# Mutating a minibinder against Paragonimus dynein light chain

The site on this dynein light chain from Paragonimus poses a mixed chemical problem: an open strand edge lies among aromatic, polar and charged side chains, and a binder must fit them all at once.

Target: MVTVDIRHTEMEDEMKTAAVDAATHASENFTTEKEMAAYIKSQFDKKFKPVWHCVAGRDFGSYVTHHGGHIIYFYIDDRAFLLFKTG

Starting binder, 93 residues: GEYKLVAIYNIPLEDVGSSEVDRVVIIVDIEKDDEAWLLTFDVYLKSAGGGGEGELVRQEAVKLSPSLSEAEVIAFVESLKDSIVEDIRRALQ

This is the structural model for those sequences.
């Protein structure tokens, strides 16, 4: 059983659910965090308007500018995902 | 589209005696309007292994002069972040 812990978001429910679903799928199907992030970005670029960026990892900080309403920072178990849109 | 700035700090607490808490995560939402820079600090404690929700232990909102540069605002954020982390380390000792 995985635990989802959303720590920061401006997303509406549809987009939040899509992010969690994409990250859950990525965690189940890829072994490197770069592959997970690439999958999540690709899904979001396809489903929503580009351009999206994703970071996955256990220990990272960040400093990002994002389009309003288009950010989520959440954990699946002990792995964090940051997903946000620019430009 | 409106653009916003977010800083996320992920700070290990390996030097405290608690095995239940392994890090503090501080999320700083930074906005600017015509009247101010508006900062919100959300401070979470995370347990080892990531099980369960992290615990929000502190939240602060700060307004700064709109005449400050982004660099000056970040310097303030870094200073307050350091103070928050020190307070948490002491509280967990």
């Amino acid at each position: 059983m995985v635990t989802v812990d959303i720590r920061h978001t401006e997303m509406e429910d549809e987009m939040k659910t899509a992010a969690v679903d994409a990250a859950t799928h990525a965690s189940e199907n890829f072994t490197t965090e770069k592959e997970m992030a690439a999958y999540i970005k690709s899904q979001f670029d396809k489903k929503f308007k580009p351009v999206w960026h994703c970071v996955a990892g256990r220990d990272f900080g960040s400093y990002v500018t994002h389009h309003g309403g288009h950010i989520i920072y959440f954990y699946i178990d002990d792995r964090a995902f940051l997903l946000f849109k620019t430009g | 589209g409106e653009y916003k700035l977010v800083a996320i700090y992920n700070i290990p607490l390996e030097d405290v005696g608690s095995s239940e808490v392994d890090r503090v995560v501080i999320i700083v939402d930074i906005e600017k309007d015509d009247e101010a820079w508006l900062l919100t600090f959300d401070v979470y404690l995370k347990s080892a292994g990531g099980g369960g929700e992290g615990e929000l232990v502190r939240q602060e909102a700060v307004k700064l002069s709109p005449s400050l540069s982004e660099a000056e605002v970040i310097a303030f954020v870094e200073s307050l972040k350091d103070s928050i982390v020190e307070d948490i380390r002491r509280a967990l000792q």

All structures and effects here come from computation, not experiment. Each mutant is made from, and compared with, the best design so far, called the reference.

## V6T

What happens when V6, in the binder's first strand, becomes threonine? The modelled interface improves, and this mutant becomes the reference. Both residues pair with the backbone of target V64 and touch target I71, but threonine turns a nonpolar contact with target H66 into a hydrogen bond. A hydroxyl on a valine-like shape probably suits this partly polar spot. Elsewhere, binder D29 and N10 gain hydrogen bonds to target H8 and Y73, while some packing is lost.

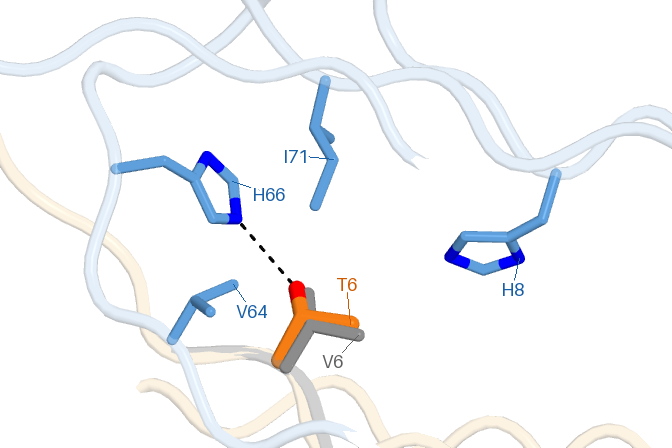
V6T beside target H8, V64, H66 and I71, with the old side chain gray, the new one orange and target residues blue. These views use one predicted model apiece and draw its polar contacts as dashes; the text follows the consensus of the predictions, so the two can differ.

## Y44F

Does it matter if Y44, in the binder's third strand, loses its hydroxyl? The modelled interface is essentially unchanged, so the reference stays. The ring's contact shifts from target I6 to R7, and binder N10 loses its bond to target Y73. The hydroxyl appears dispensable.

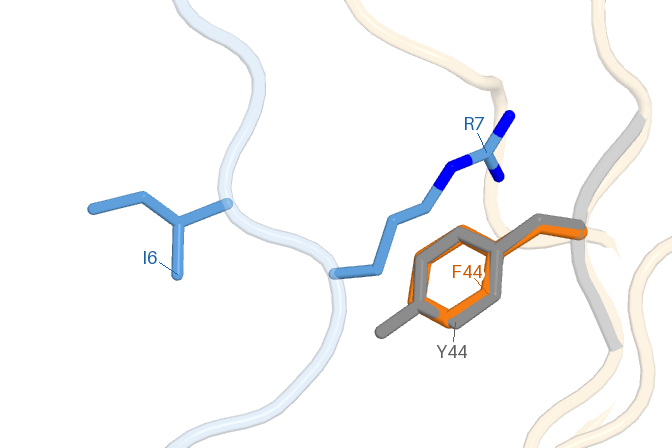
Y44F with target I6 and R7.

## I8K

How does lysine fare at position 8 of the binder's first strand? It is predicted to destabilize the complex severely and is discarded. Isoleucine pairs with the backbone of target S62 and rests against target Y73, whereas the mutant cannot be placed reliably. Burying a charge here is probably costly.

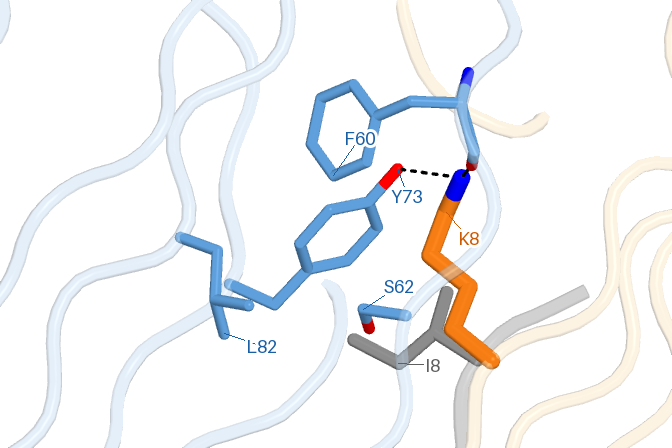
I8K with target F60, S62, Y73 and L82.

## R23Q

What follows when glutamine replaces R23 in the binder's second strand? The modelled interface deteriorates sharply, and arginine stays. It forms a salt bridge with target D59 and a hydrogen bond to the backbone of target R58. Glutamine yields no dependable binding arrangement, suggesting that this loop needs arginine's charge or reach.

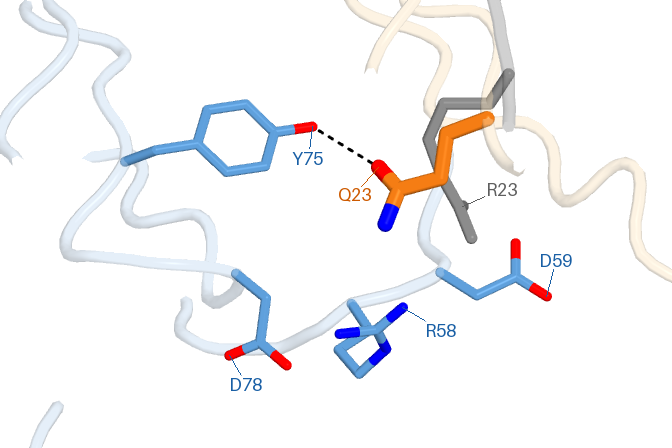
R23Q with target R58, D59, Y75 and D78.

## I8F

What does phenylalanine do at binder position 8? It is predicted to destabilize the complex greatly and is dropped. No trustworthy model of the complex emerges. The ring is nonpolar, but it may be too bulky for the space that isoleucine fills between target S62 and Y73.

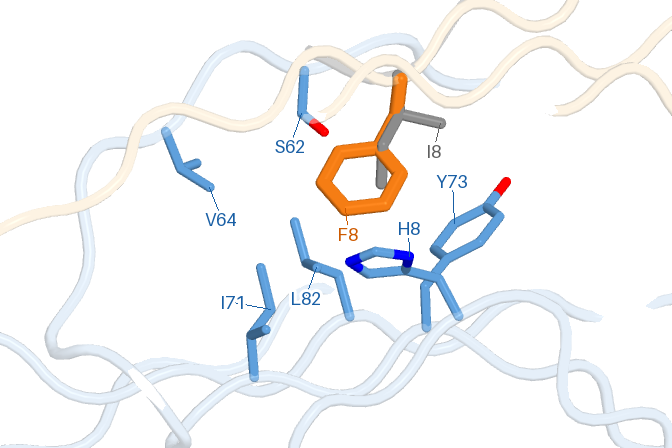
I8F with target H8, S62, V64, I71, Y73 and L82.

## Y44S

What if binder Y44 shrinks to serine? The modelled interface holds about level, and the reference stands. Contact with target I6 gives way to a hydrogen bond with target R7, while binder K46 loses its salt bridge to target D5. Even the ring seems optional.

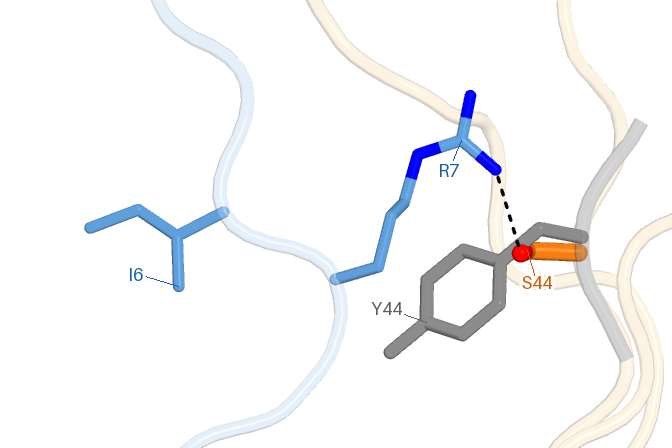
Y44S with target I6 and R7.

## K46A

What comes of trimming K46, in the binder's third strand, to alanine? The modelled interface deteriorates markedly, so lysine remains. It bridges to target D5 and lies against target Y75, whereas alanine only grazes target R7. Binder N10 and V25 also lose contacts with the target's tyrosines. Since Y44S sheds the salt bridge harmlessly, lysine's long chain may matter as much as its charge.

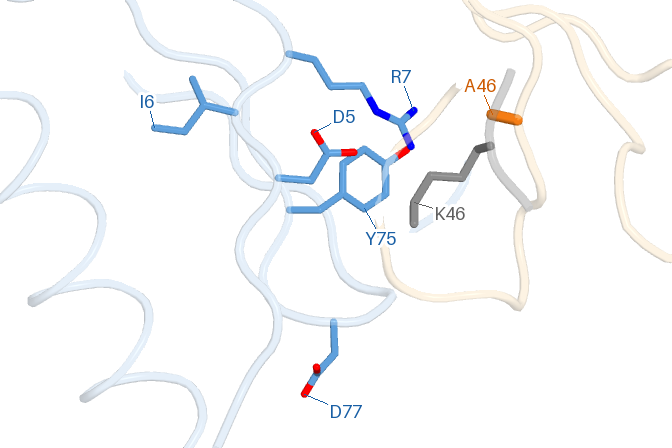
K46A with target D5, I6, R7, Y75 and D77.

## L5T

How does threonine compare with L5 in the binder's first strand? It is predicted to stabilize the complex, giving a new reference. Threonine keeps leucine's contact with target Y63 and adds a hydrogen bond to target T65. That bond plausibly helps, as may threonine's preference for strands.

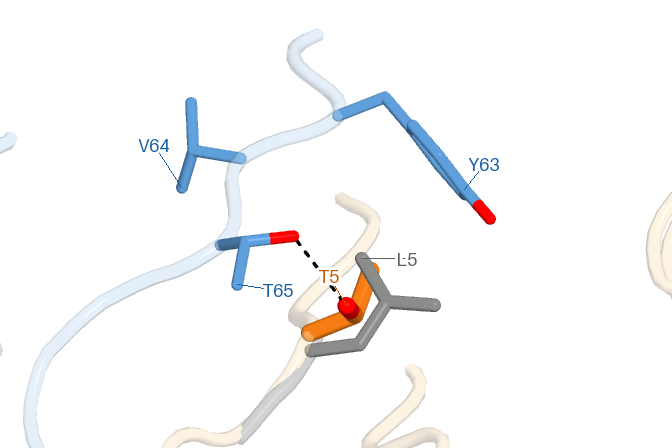
L5T with target Y63, V64 and T65.

## V25S + Y44K + L45A

What do these mutations in the binder's second and third strands do together? The modelled interface deteriorates, and none is kept. S25 trades valine's packing against target Y73 for a hydrogen bond to target R7. K44 still bonds to that arginine's backbone but lacks tyrosine's packing against it, and position 45 remains marginal. The salt bridge from binder R23 to target D59 also disappears. No single mutation can be blamed.

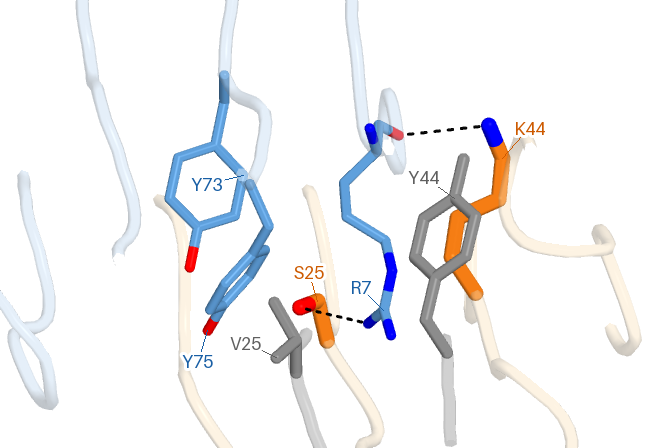
V25S and Y44K with target R7, Y73 and Y75.

## V25D

What is the effect of aspartate at position 25 of the binder's second strand? It is predicted to destabilize the complex strongly, so valine stays. Aspartate retains contact with target Y73 and adds a salt bridge to target R7 and a hydrogen bond to target Y75. The contacts alone do not explain the result; stripping water from a carboxylate beside aromatic rings may cost more than these bonds repay.

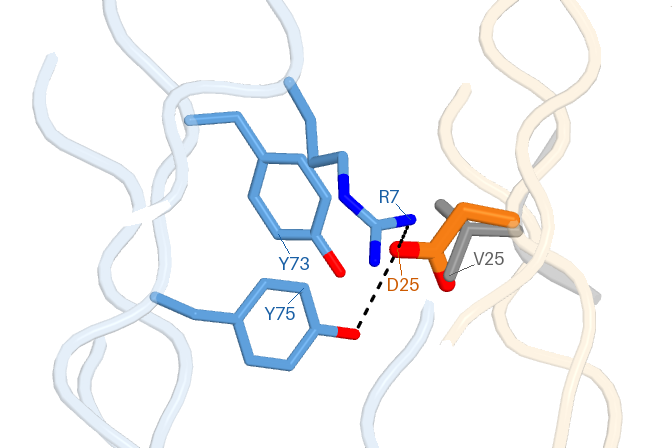
V25D with target R7, Y73 and Y75.

## I27V + Y44F + E53D

How does the binder respond to trimming two strand residues and a loop residue? The modelled interface deteriorates, leaving the reference in place. V27 touches target H8 and Y73 but no longer R7, F44 loses tyrosine's bond to the backbone of target R7, and D53 largely withdraws from target D5. Y44F was neutral in an earlier reference, which casts some suspicion on the other mutations without separating them.

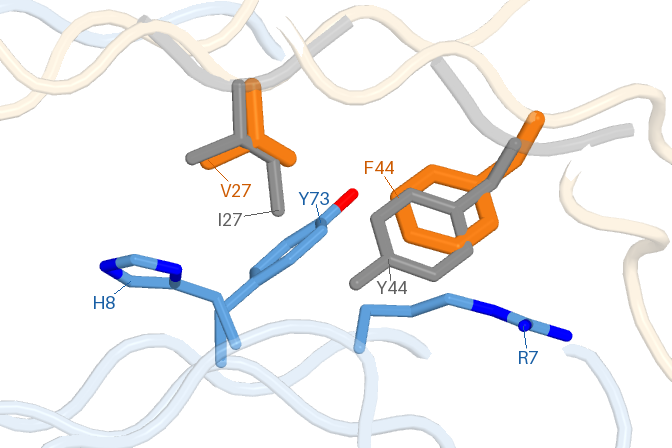
I27V and Y44F with target R7, H8 and Y73.

## I8V + L45H + E53K

What results from changing the binder's first strand, third strand and following loop together? The combination is predicted to stabilize the complex, and all three mutations enter the reference. V8 preserves the contacts with target S62 and Y73 but loses target L82. H45 has no lasting contact, where leucine brushed target R7. K53 removes a negative charge near target D5, plausibly easing repulsion. Binder Y3 and D42 also gain hydrogen bonds to target H67 and H8. This mutant cannot apportion the credit.

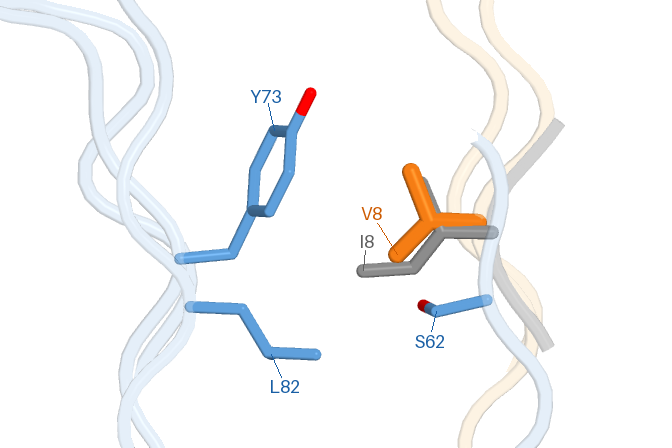
I8V with target S62, Y73 and L82.

## G52S

What happens when the binder's loop residue G52 becomes serine? The modelled interface deteriorates, and glycine is retained. Glycine only skims target T3 and D5, and serine makes no persistent contact. So small a difference explains little, though the loop may need glycine's flexibility.

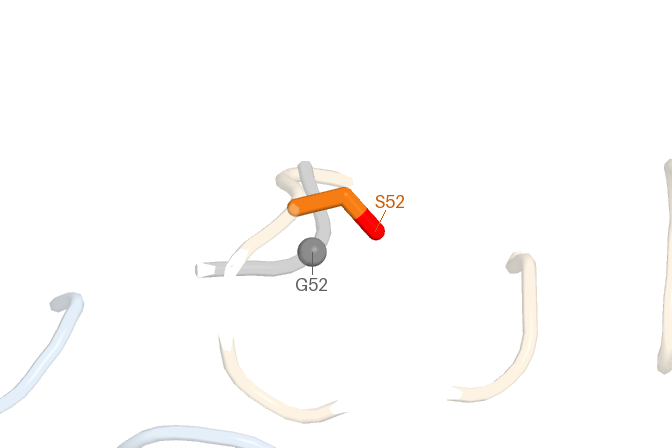
G52S, with no target residue near enough to be drawn.

## V8I

Does restoring isoleucine at binder position 8 change anything? The modelled interface is about the same, so valine remains. Both pair with target S62 and touch target Y73. The preceding gain therefore probably owes more to L45H, E53K or both than to I8V.

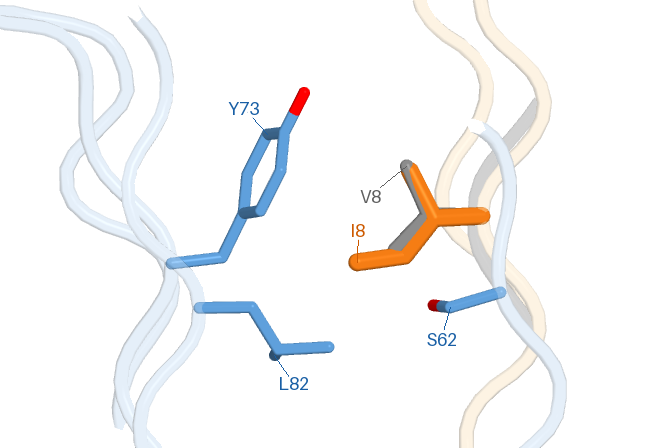
V8I with target S62, Y73 and L82.

## G50S

How does serine fare at G50, in the same binder loop as G52? The predicted stability hardly moves, and the reference is unchanged. Either residue makes only glancing contact with target D77 and D78, so a small side chain seems to have room.

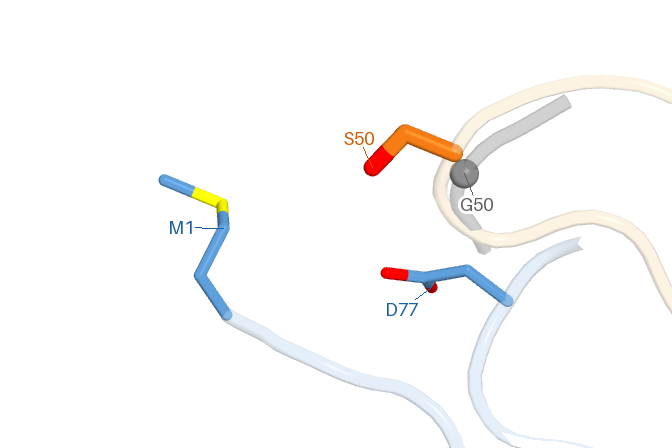
G50S with target M1 and D77.

## R23D + D29T + I74L

What do two mutations in the binder's second strand and one in its helix do? The modelled interface deteriorates drastically, and all are rejected. D23 puts a negative charge beside target D59, where arginine formed a salt bridge. T29 loses aspartate's hydrogen bond to target H8, while L74 still touches target Y63. Given R23Q, losing arginine is the likeliest cause, although it is not isolated here.

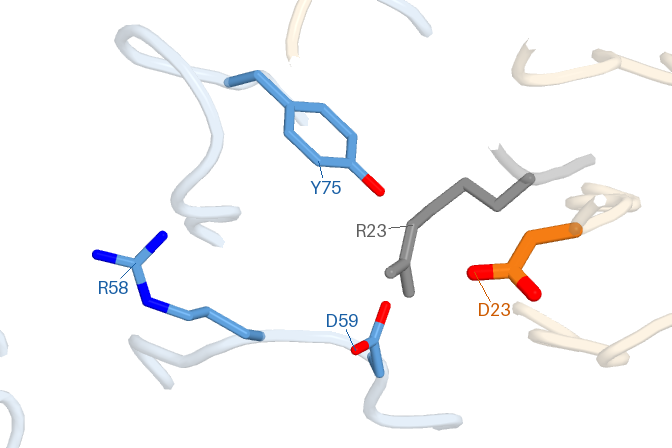
R23D with target R58, D59 and Y75.

## What this target wants from a binder

The best design carries V6T + L5T + I8V + L45H + E53K, and its confidently modelled interface is greatly improved over the start.

Final binder: GEYKTTAVYNIPLEDVGSSEVDRVVIIVDIEKDDEAWLLTFDVYHKSAGGGGKGELVRQEAVKLSPSLSEAEVIAFVESLKDSIVEDIRRALQ

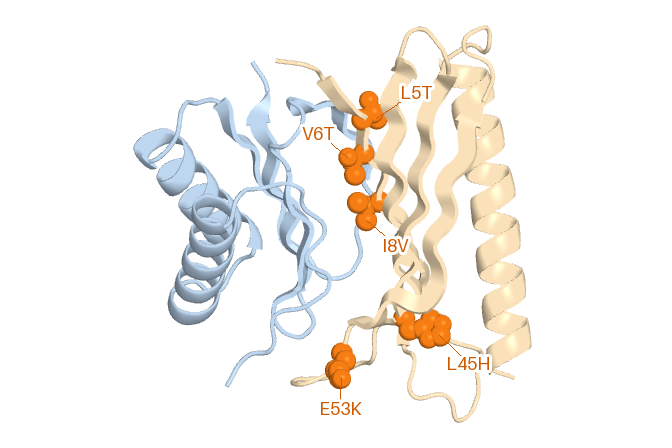
The final complex, with the target pale blue, the binder pale orange and side chains that differ from the start as orange spheres.

The predictions favor a binder whose first strand pairs with the backbone of target S62, V64 and H66. Along it, threonines at binder positions 5 and 6 hydrogen-bond to target T65 and H66, and position 8 needs a compact, branched, nonpolar residue such as valine or isoleucine.

Beside that strand, the models favor binder R23 facing target D59, and binder K46 reaching target D5 and Y75. Nonpolar V25 and, less certainly, I27 cover target Y73. Binder positions 44 and 50 tolerate the single mutations tried, while position 52 prefers glycine.

The predictions argue against lysine or phenylalanine at binder position 8, aspartate at 25, and giving up R23 or K46. They may also disfavor an acidic residue at 53, near target D5, though that evidence comes only from combined mutations.